# Antibody Fv mutants against a DUF721 domain-containing protein

The target was a DUF721 domain-containing protein from Bacteroidota.

Target sequence: MAKRNNLIKLGDAIDQLFKQEKLDVKISQFTVKNGWKDIVGEVIAKSTTEIFFNDKTIFVALNSAALKHELSFRKEEIVTSVNKFCGYKLIEHIVIK

Starting Fv, numbered sequentially along each chain: VH: QVQLQESGPGLVKPSETLSLTCTVSGFSLSYAHWHWVRQAPGKGLEWLGVIFADGKTNYNTPFTSRLTISVDTSKNQFSLKLSSVTAADTAVYYCARDHMGKPDHWGQGTLVTVSS VL: EIVLTQSPDFQSVTPKEKVTITCRASQSVGFFLHWYQQKPDQSPKLLIKHADILESGIPSRFSGSGSGTDFTLTINSLEAEDAATYYCQQSGALPRTFGQGTKLEIK

In silico complex, binder last:
Amino acid sequence: MAKRNNLIKLGDAIDQLFKQEKLDVKISQFTVKNGWKDIVGEVIAKSTTEIFFNDKTIFVALNSAALKHELSFRKEEIVTSVNKFCGYKLIEHIVIK
Amino acid sequence: QVQLQESGPGLVKPSETLSLTCTVSGFSLSYAHWHWVRQAPGKGLEWLGVIFADGKTNYNTPFTSRLTISVDTSKNQFSLKLSSVTAADTAVYYCARDHMGKPDHWGQGTLVTVSS
Amino acid sequence: EIVLTQSPDFQSVTPKEKVTITCRASQSVGFFLHWYQQKPDQSPKLLIKHADILESGIPSRFSGSGSGTDFTLTINSLEAEDAATYYCQQSGALPRTFGQGTKLEIK
Repeated sequence: MAKRNNLIKLGDAIDQLFKQEKLDVKISQFTVKNGWKDIVGEVIAKSTTEIFFNDKTIFVALNSAALKHELSFRKEEIVTSVNKFCGYKLIEHIVIK
Repeated sequence: QVQLQESGPGLVKPSETLSLTCTVSGFSLSYAHWHWVRQAPGKGLEWLGVIFADGKTNYNTPFTSRLTISVDTSKNQFSLKLSSVTAADTAVYYCARDHMGKPDHWGQGTLVTVSS
Repeated sequence: EIVLTQSPDFQSVTPKEKVTITCRASQSVGFFLHWYQQKPDQSPKLLIKHADILESGIPSRFSGSGSGTDFTLTINSLEAEDAATYYCQQSGALPRTFGQGTKLEIK
């Protein structure tokens, strides 16, 4: 009885930790979308038409062929900028479309 | 270790074409982008343009009609041509390797004087 | 075009003192701001990339900070060899641009 009660309490604490972690990730993703200009600068932000996330990948749509071309060579730098803005490794990859 | 060396005439007459070559050693041109930057005597740095690894170029606005940047992959060299020069084009010219939008390794520079 | 304005234009400094140089961008460049050192008769040398990342081989007395429009280069304890002109450069837009430079001299 007491031993099983302690196991249930531990399971509840672990579940709550996972819920908090998922919420923190969603908050970070929202913060990146709203702060995009502060991450990549005004020029790139003005050309950005869509931002969305899937797992640890950010997807960024641009309406400038010249910027798409340049940024295709700078993917790692953008990943660094996003993670620096968040203070932790939110993403591992970027797709530019 | 990558090394860059500018070469070309040190004196160019007004209205003629300034032509410089950057020879790159220790690194293949095809794996990076390449800048030209200049500095008039006693003045600051002025970005001229970049040639990307795929051969596309971007030139600073005042130079779009006069500047050509090109590559010769067989010699591992890239070049600058600036047409219709005036005394205002007198400067030290630097070539540099790009890394993520910034020149990270520079040549030693070559002075080009535009004078009659 | 993004204009970078440095301050001060010139500073005469005693060795071992802390030196602060600022760079202000006319519009946000995010973290895409870099610092160069140019000693007399030499080519520029990259010191700090991506606002605050020290380039390999650069002494730890150099540091950078900032994002968006306001950036700072700090030399924590100035040495005589640090007498040079310092430039900021942005890669948030094409064309690339440099600040006008800050010349440091040793008293």

All structures and outcomes described here were predicted by a computational model, and binding was never measured.

## Heavy-chain Pro103Phe

The heavy-chain Pro103Phe mutant ranked far lower than the starting design, which served as the first baseline. This CDR-H3 proline had made no lasting contact with the target, yet with phenylalanine the complex could not be modelled reliably. The contacts did not explain the result, although proline restricts the backbone and may have helped to shape the loop.

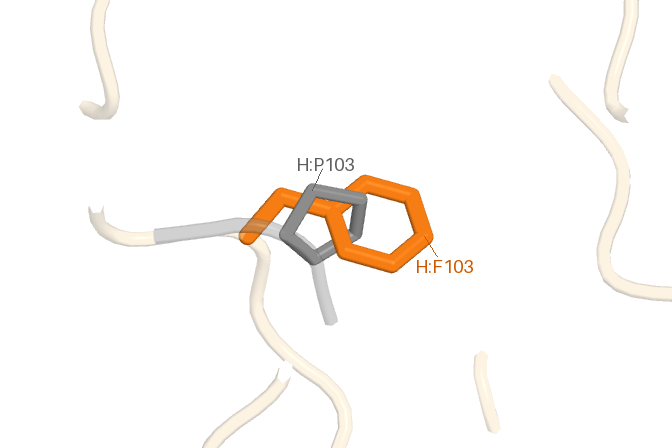
Heavy-chain Pro103Phe is overlaid on the baseline pose, with the old side chain gray and the new one orange; target residues, blue in close-ups, are too distant to appear here. In every panel, a dashed line is a polar contact in that particular model; a bond that most other predictions lack is treated as absent in the text.

## Light-chain Gly30Thr

In CDR-L1, light-chain Gly30Thr was predicted to be severely damaging. The glycine had lain lightly against the target from Lys37 to Gly41, where a helix ends in a loop, and the mutant had no well-defined binding position. So close an approach probably left little room for a branched side chain.

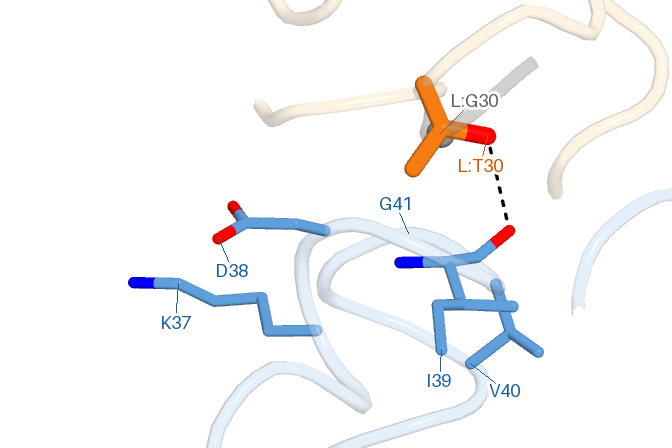
Light-chain Gly30Thr is shown beside target residues Lys37 to Gly41.

## Light-chain Phe31Val

Light-chain Phe31Val was expected to give a weaker binder. The CDR-L1 phenylalanine had rested against target Ser81, Lys84 and Phe85, and no dependable arrangement emerged with valine. On this baseline, the smaller side chain may have covered too little of that helical surface.

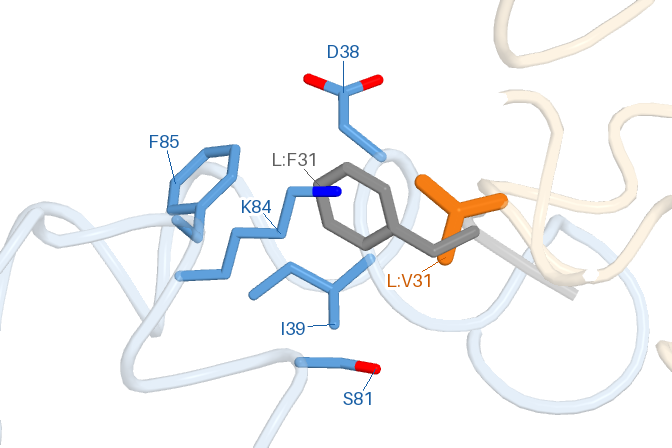
Light-chain Phe31Val appears with target Asp38, Ile39, Ser81, Lys84 and Phe85.

## Light-chain Ile53Asp

The CDR-L2 mutant light-chain Ile53Asp was greatly inferior by the score. Isoleucine had only grazed target Lys84. Aspartate could in principle pair with that lysine, but the modelled complex was too uncertain to show it. Light-chain Asp52 already formed such a salt bridge, so an adjacent carboxylate may have added mostly repulsion.

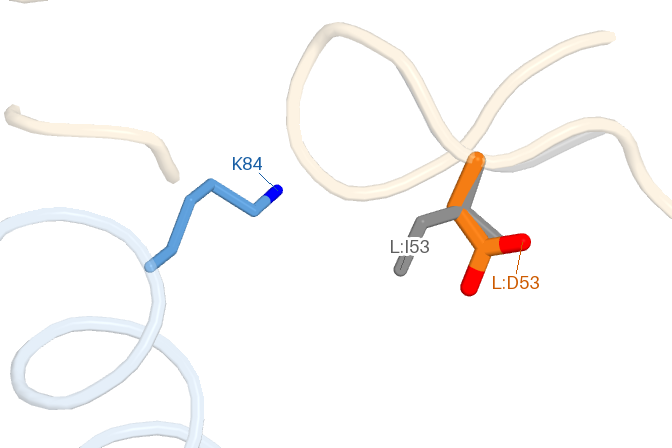
Light-chain Ile53Asp is superimposed on the baseline pose near target Lys84.

## Light-chain Val29Leu and Gly92Ser

Together, light-chain Val29Leu in CDR-L1 and Gly92Ser in CDR-L3 ranked much lower than the baseline. The valine had brushed target Val40 and Gly41, and the glycine target Val43 and Ile44. With both enlarged, the Fv could not be placed with confidence. Crowding was a plausible cause, but neither mutation could be singled out.

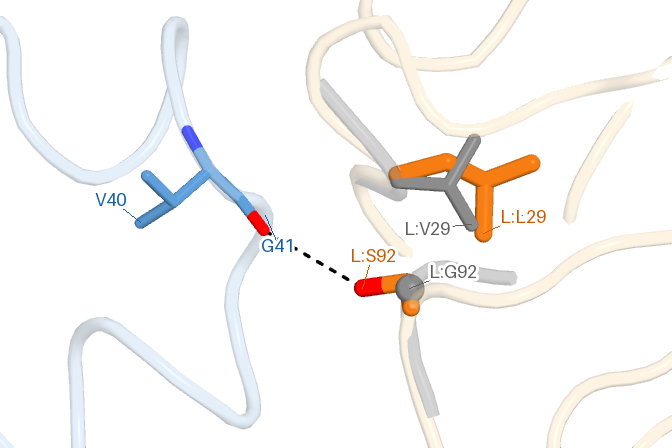
Light-chain Val29Leu and Gly92Ser are drawn with target Val40 and Gly41.

## Heavy-chain Phe52Ile

A much weaker binder was expected from heavy-chain Phe52Ile. The CDR-H2 phenylalanine had lain across target His69, Glu70 and Phe73, whereas the mutant's placement was unresolved. Isoleucine is also hydrophobic, which suggested that this helical patch needed the reach or flat face of a ring.

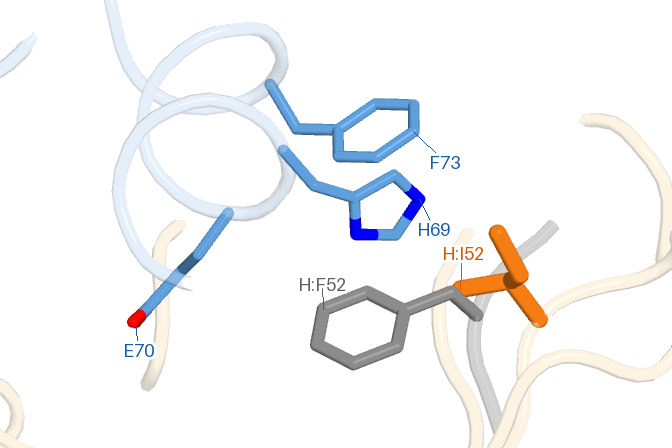
Heavy-chain Phe52Ile is laid over the baseline pose beside target His69, Glu70 and Phe73.

## Heavy-chain Phe52Tyr

Heavy-chain Phe52Tyr was predicted to be highly advantageous, and the mutant became the baseline. Tyrosine kept the contacts with target His69 and Phe73 and formed a hydrogen bond to Glu70, which phenylalanine had merely leaned against. Elsewhere, light-chain Ser91 gained a hydrogen bond to target Arg74, while light-chain Leu94 drew back from target Glu70. The benefit probably came from retaining the ring while offering the carboxylate a hydroxyl partner.

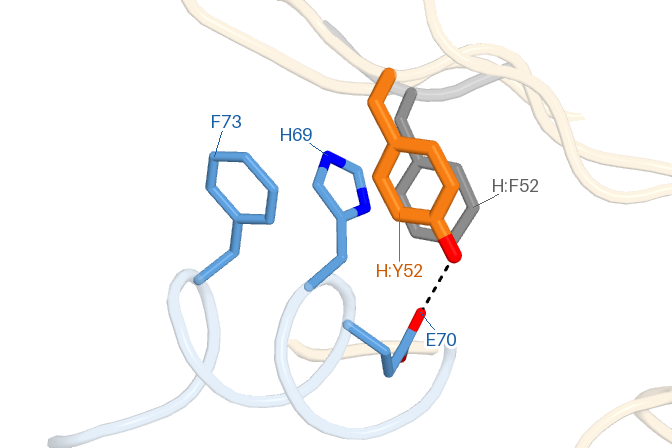
Heavy-chain Phe52Tyr is shown with target His69, Glu70 and Phe73.

## Heavy-chain Tyr52Gly

Against this new baseline, heavy-chain Tyr52Gly ranked far lower. Glycine had no side chain to cover target His69 and Phe73 or to hydrogen-bond with Glu70, and no reliable complex was obtained. Like the isoleucine mutant, it pointed to a need for an aromatic residue here.

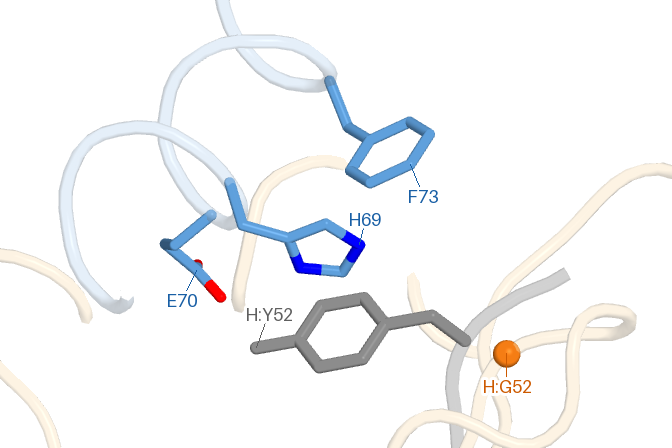
Heavy-chain Tyr52Gly is overlaid on the baseline pose with target His69, Glu70 and Phe73.

## Heavy-chain Lys102Gly

By the score, heavy-chain Lys102Gly in CDR-H3 was far inferior. Lysine had made only glancing contact with target Glu77, and glycine made no consistent contact. Heavy-chain Met100 lost its packing against target Arg74 and Glu77, and light-chain His50 exchanged a hydrogen bond to target Ser81 for one to Glu77. Glycine may have loosened the loop, and removing a positive charge near the glutamate may also have mattered.

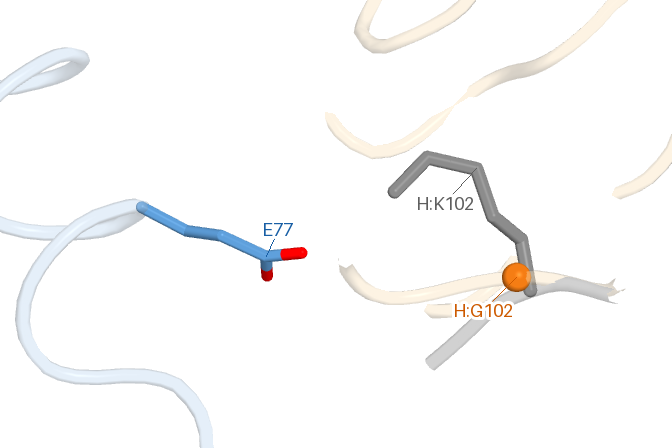
Heavy-chain Lys102Gly appears next to target Glu77.

## Light-chain Phe32Leu

The light-chain Phe32Leu mutant was expected to be a far weaker binder. This CDR-L1 ring had spanned target Val40, Ile44 and Glu77, and leucine reached only Val40 and Glu77. New contacts of heavy-chain Met100 with target Glu76 and light-chain Leu94 with target Glu70 did not compensate. The larger ring apparently filled the space between the target helices better.

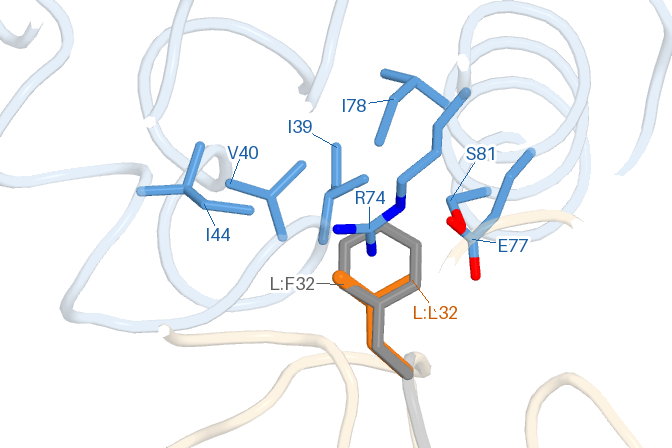
Light-chain Phe32Leu is drawn among target residues including Val40, Ile44, Arg74 and Glu77.

## Heavy-chain Tyr31Lys

Heavy-chain Tyr31Lys ranked higher and was carried into the baseline. Neither residue at this CDR-H1 position engaged the target persistently, so the contacts left the gain unexplained. Longer-range attraction to the target's glutamates was only a possibility.

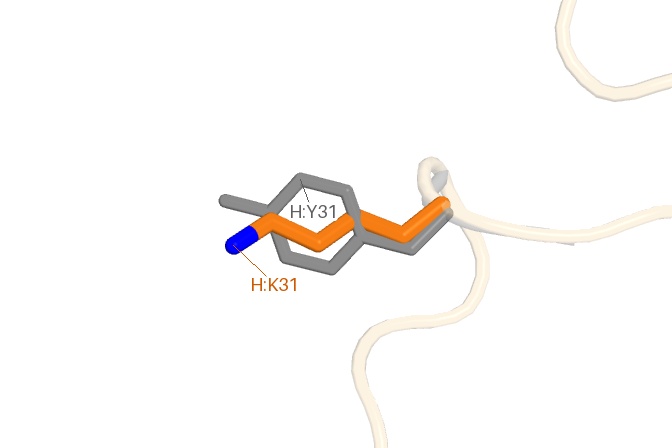
Heavy-chain Tyr31Lys is shown with no target residue near enough to draw.

## Light-chain Ile53Leu and Leu94Tyr

Light-chain Ile53Leu and Leu94Tyr were predicted to be tolerated as a pair, ranking about level with the baseline, and were not retained. Neither residue at light-chain position 53 made regular contact with the target. In CDR-L3, tyrosine settled against target Glu70, which leucine had only skimmed. However, heavy-chain Tyr52 lost its hydrogen bond to that glutamate, and heavy-chain Asp54 its packing against target His69. The gains and losses may have cancelled.

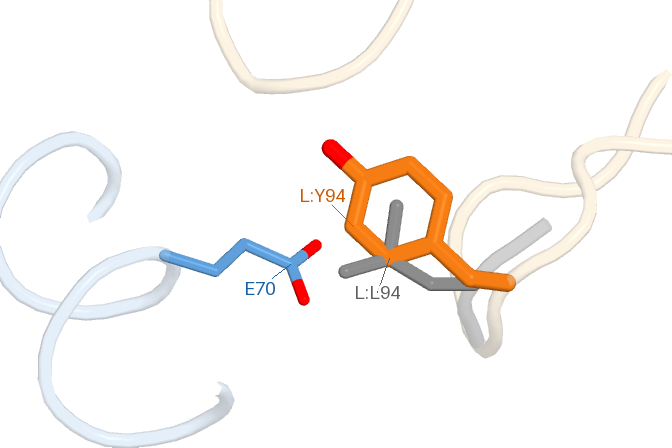
Light-chain Leu94Tyr is pictured beside target Glu70.

## Light-chain Phe31Gln and Asp52His

The mutant combining light-chain Phe31Gln and Asp52His was inferior by the score. Phenylalanine had covered target Ile39, Ser81, Lys84 and Phe85, whereas glutamine scarcely reached Ile39 and Lys84. Histidine lay against target Lys84 and hydrogen-bonded to it, in place of the aspartate's salt bridge. Among other shifts, light-chain His50 traded its hydrogen bond to target Ser81 for one to Glu77. Lost nonpolar contact, lost charge pairing or both could have been responsible.

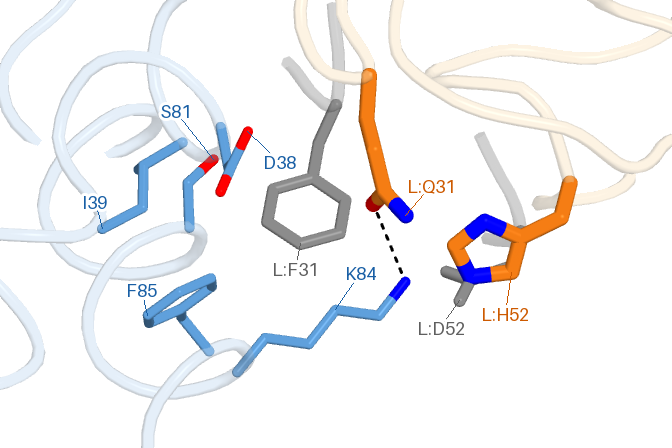
Light-chain Phe31Gln and Asp52His appear with target Asp38, Ile39, Ser81, Lys84 and Phe85.

## Light-chain Phe31Val on a later baseline

With heavy-chain Tyr52 and Lys31 in place, light-chain Phe31Val ranked about the same as the baseline, which was kept. The ring's contacts gave way to a hydrogen bond between the backbones of the valine and target Ile39. Other contacts were redistributed: light-chain Ile2 met target Val43, for example, while light-chain Ser28 lost its hydrogen bond to the backbone of target Lys37. Since this mutation had ranked lower earlier, a better-anchored heavy chain may have made the ring less important.

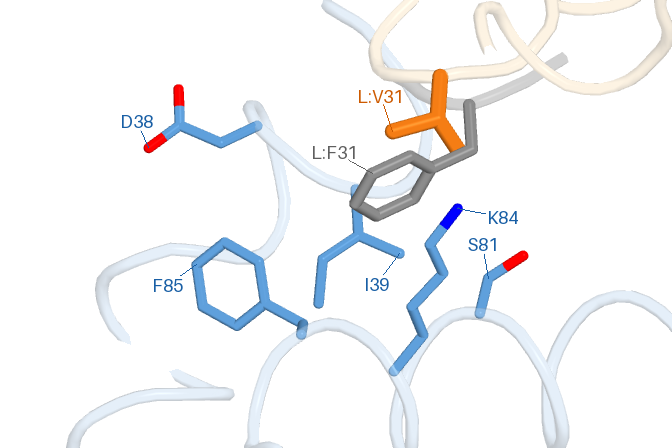
Light-chain Phe31Val is shown near target Asp38, Ile39, Ser81, Lys84 and Phe85.

## Heavy-chain His33Ser and light-chain Arg96Lys

Heavy-chain His33Ser with light-chain Arg96Lys was expected to yield a stronger binder, and both mutations were kept. In CDR-H1, serine only grazed target Phe73, against which histidine had rested. In CDR-L3, lysine preserved the salt bridge to target Glu70 and, like arginine, stayed near the positive charge of target Arg74.

Light-chain Leu94 gained contact with target Ala66 and Leu67, and light-chain framework residue Ile2 with target Val43. Meanwhile, heavy-chain Asp54 lost packing against target His69, and light-chain His50 lost contact with target Thr80 and a hydrogen bond to Lys84. The smaller side chains may have let the Fv settle differently, but their separate contributions were unknown.

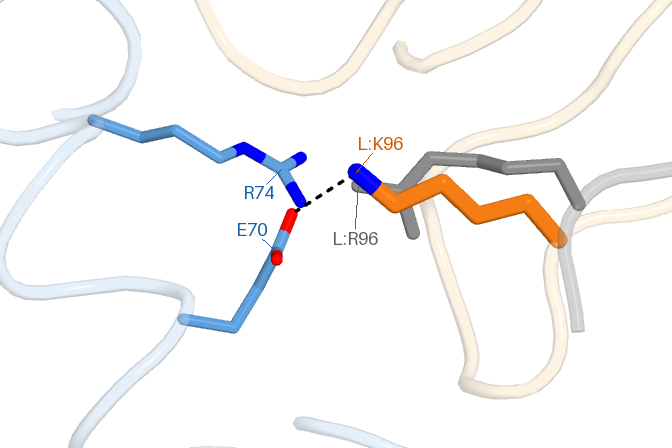
Light-chain Arg96Lys is drawn with target Glu70 and Arg74.

## The resulting design

The best design overall carried heavy-chain Tyr31Lys, His33Ser and Phe52Tyr with light-chain Arg96Lys. It ranked far higher than the start, and its interface was predicted with confidence.

Final Fv: VH: QVQLQESGPGLVKPSETLSLTCTVSGFSLSKASWHWVRQAPGKGLEWLGVIYADGKTNYNTPFTSRLTISVDTSKNQFSLKLSSVTAADTAVYYCARDHMGKPDHWGQGTLVTVSS VL: EIVLTQSPDFQSVTPKEKVTITCRASQSVGFFLHWYQQKPDQSPKLLIKHADILESGIPSRFSGSGSGTDFTLTINSLEAEDAATYYCQQSGALPKTFGQGTKLEIK

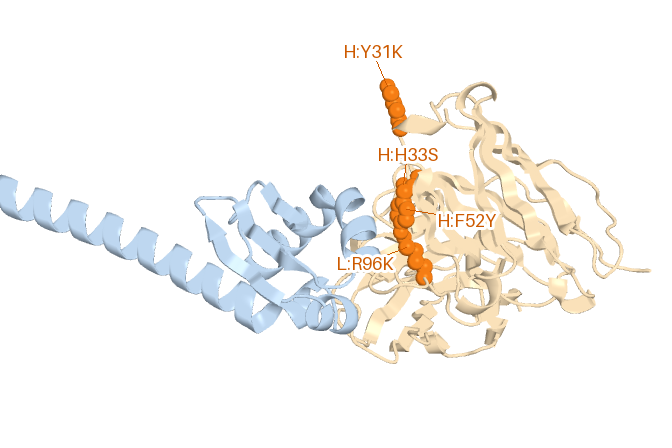
The whole final complex shows the target in pale blue and the Fv in pale orange, with side chains that differ from the start as orange spheres.

## What the target wants from a binder

The predictions favored an aromatic residue at heavy-chain position 52, preferably tyrosine, to cover target His69 and Phe73 and hydrogen-bond to Glu70. They also favored light-chain Phe32 against target Val40, Ile44 and Glu77, while the value of light-chain Phe31 depended on the baseline. The best model paired light-chain Asp52 with target Lys84 and light-chain Lys96 with target Glu70, and set heavy-chain Met100 and light-chain His50 along the helix bearing target Glu77. Lysine was preferred to tyrosine at heavy-chain position 31, whereas heavy-chain Ser33 and light-chain Lys96 were supported only as a pair.

The predictions argued against removing the ring at heavy-chain position 52 or light-chain position 32, adding bulk at light-chain Gly30 or jointly at Val29 and Gly92, and placing an acid at light-chain position 53. They also favored keeping heavy-chain Lys102 and Pro103, even though these residues made little or no direct contact with the target.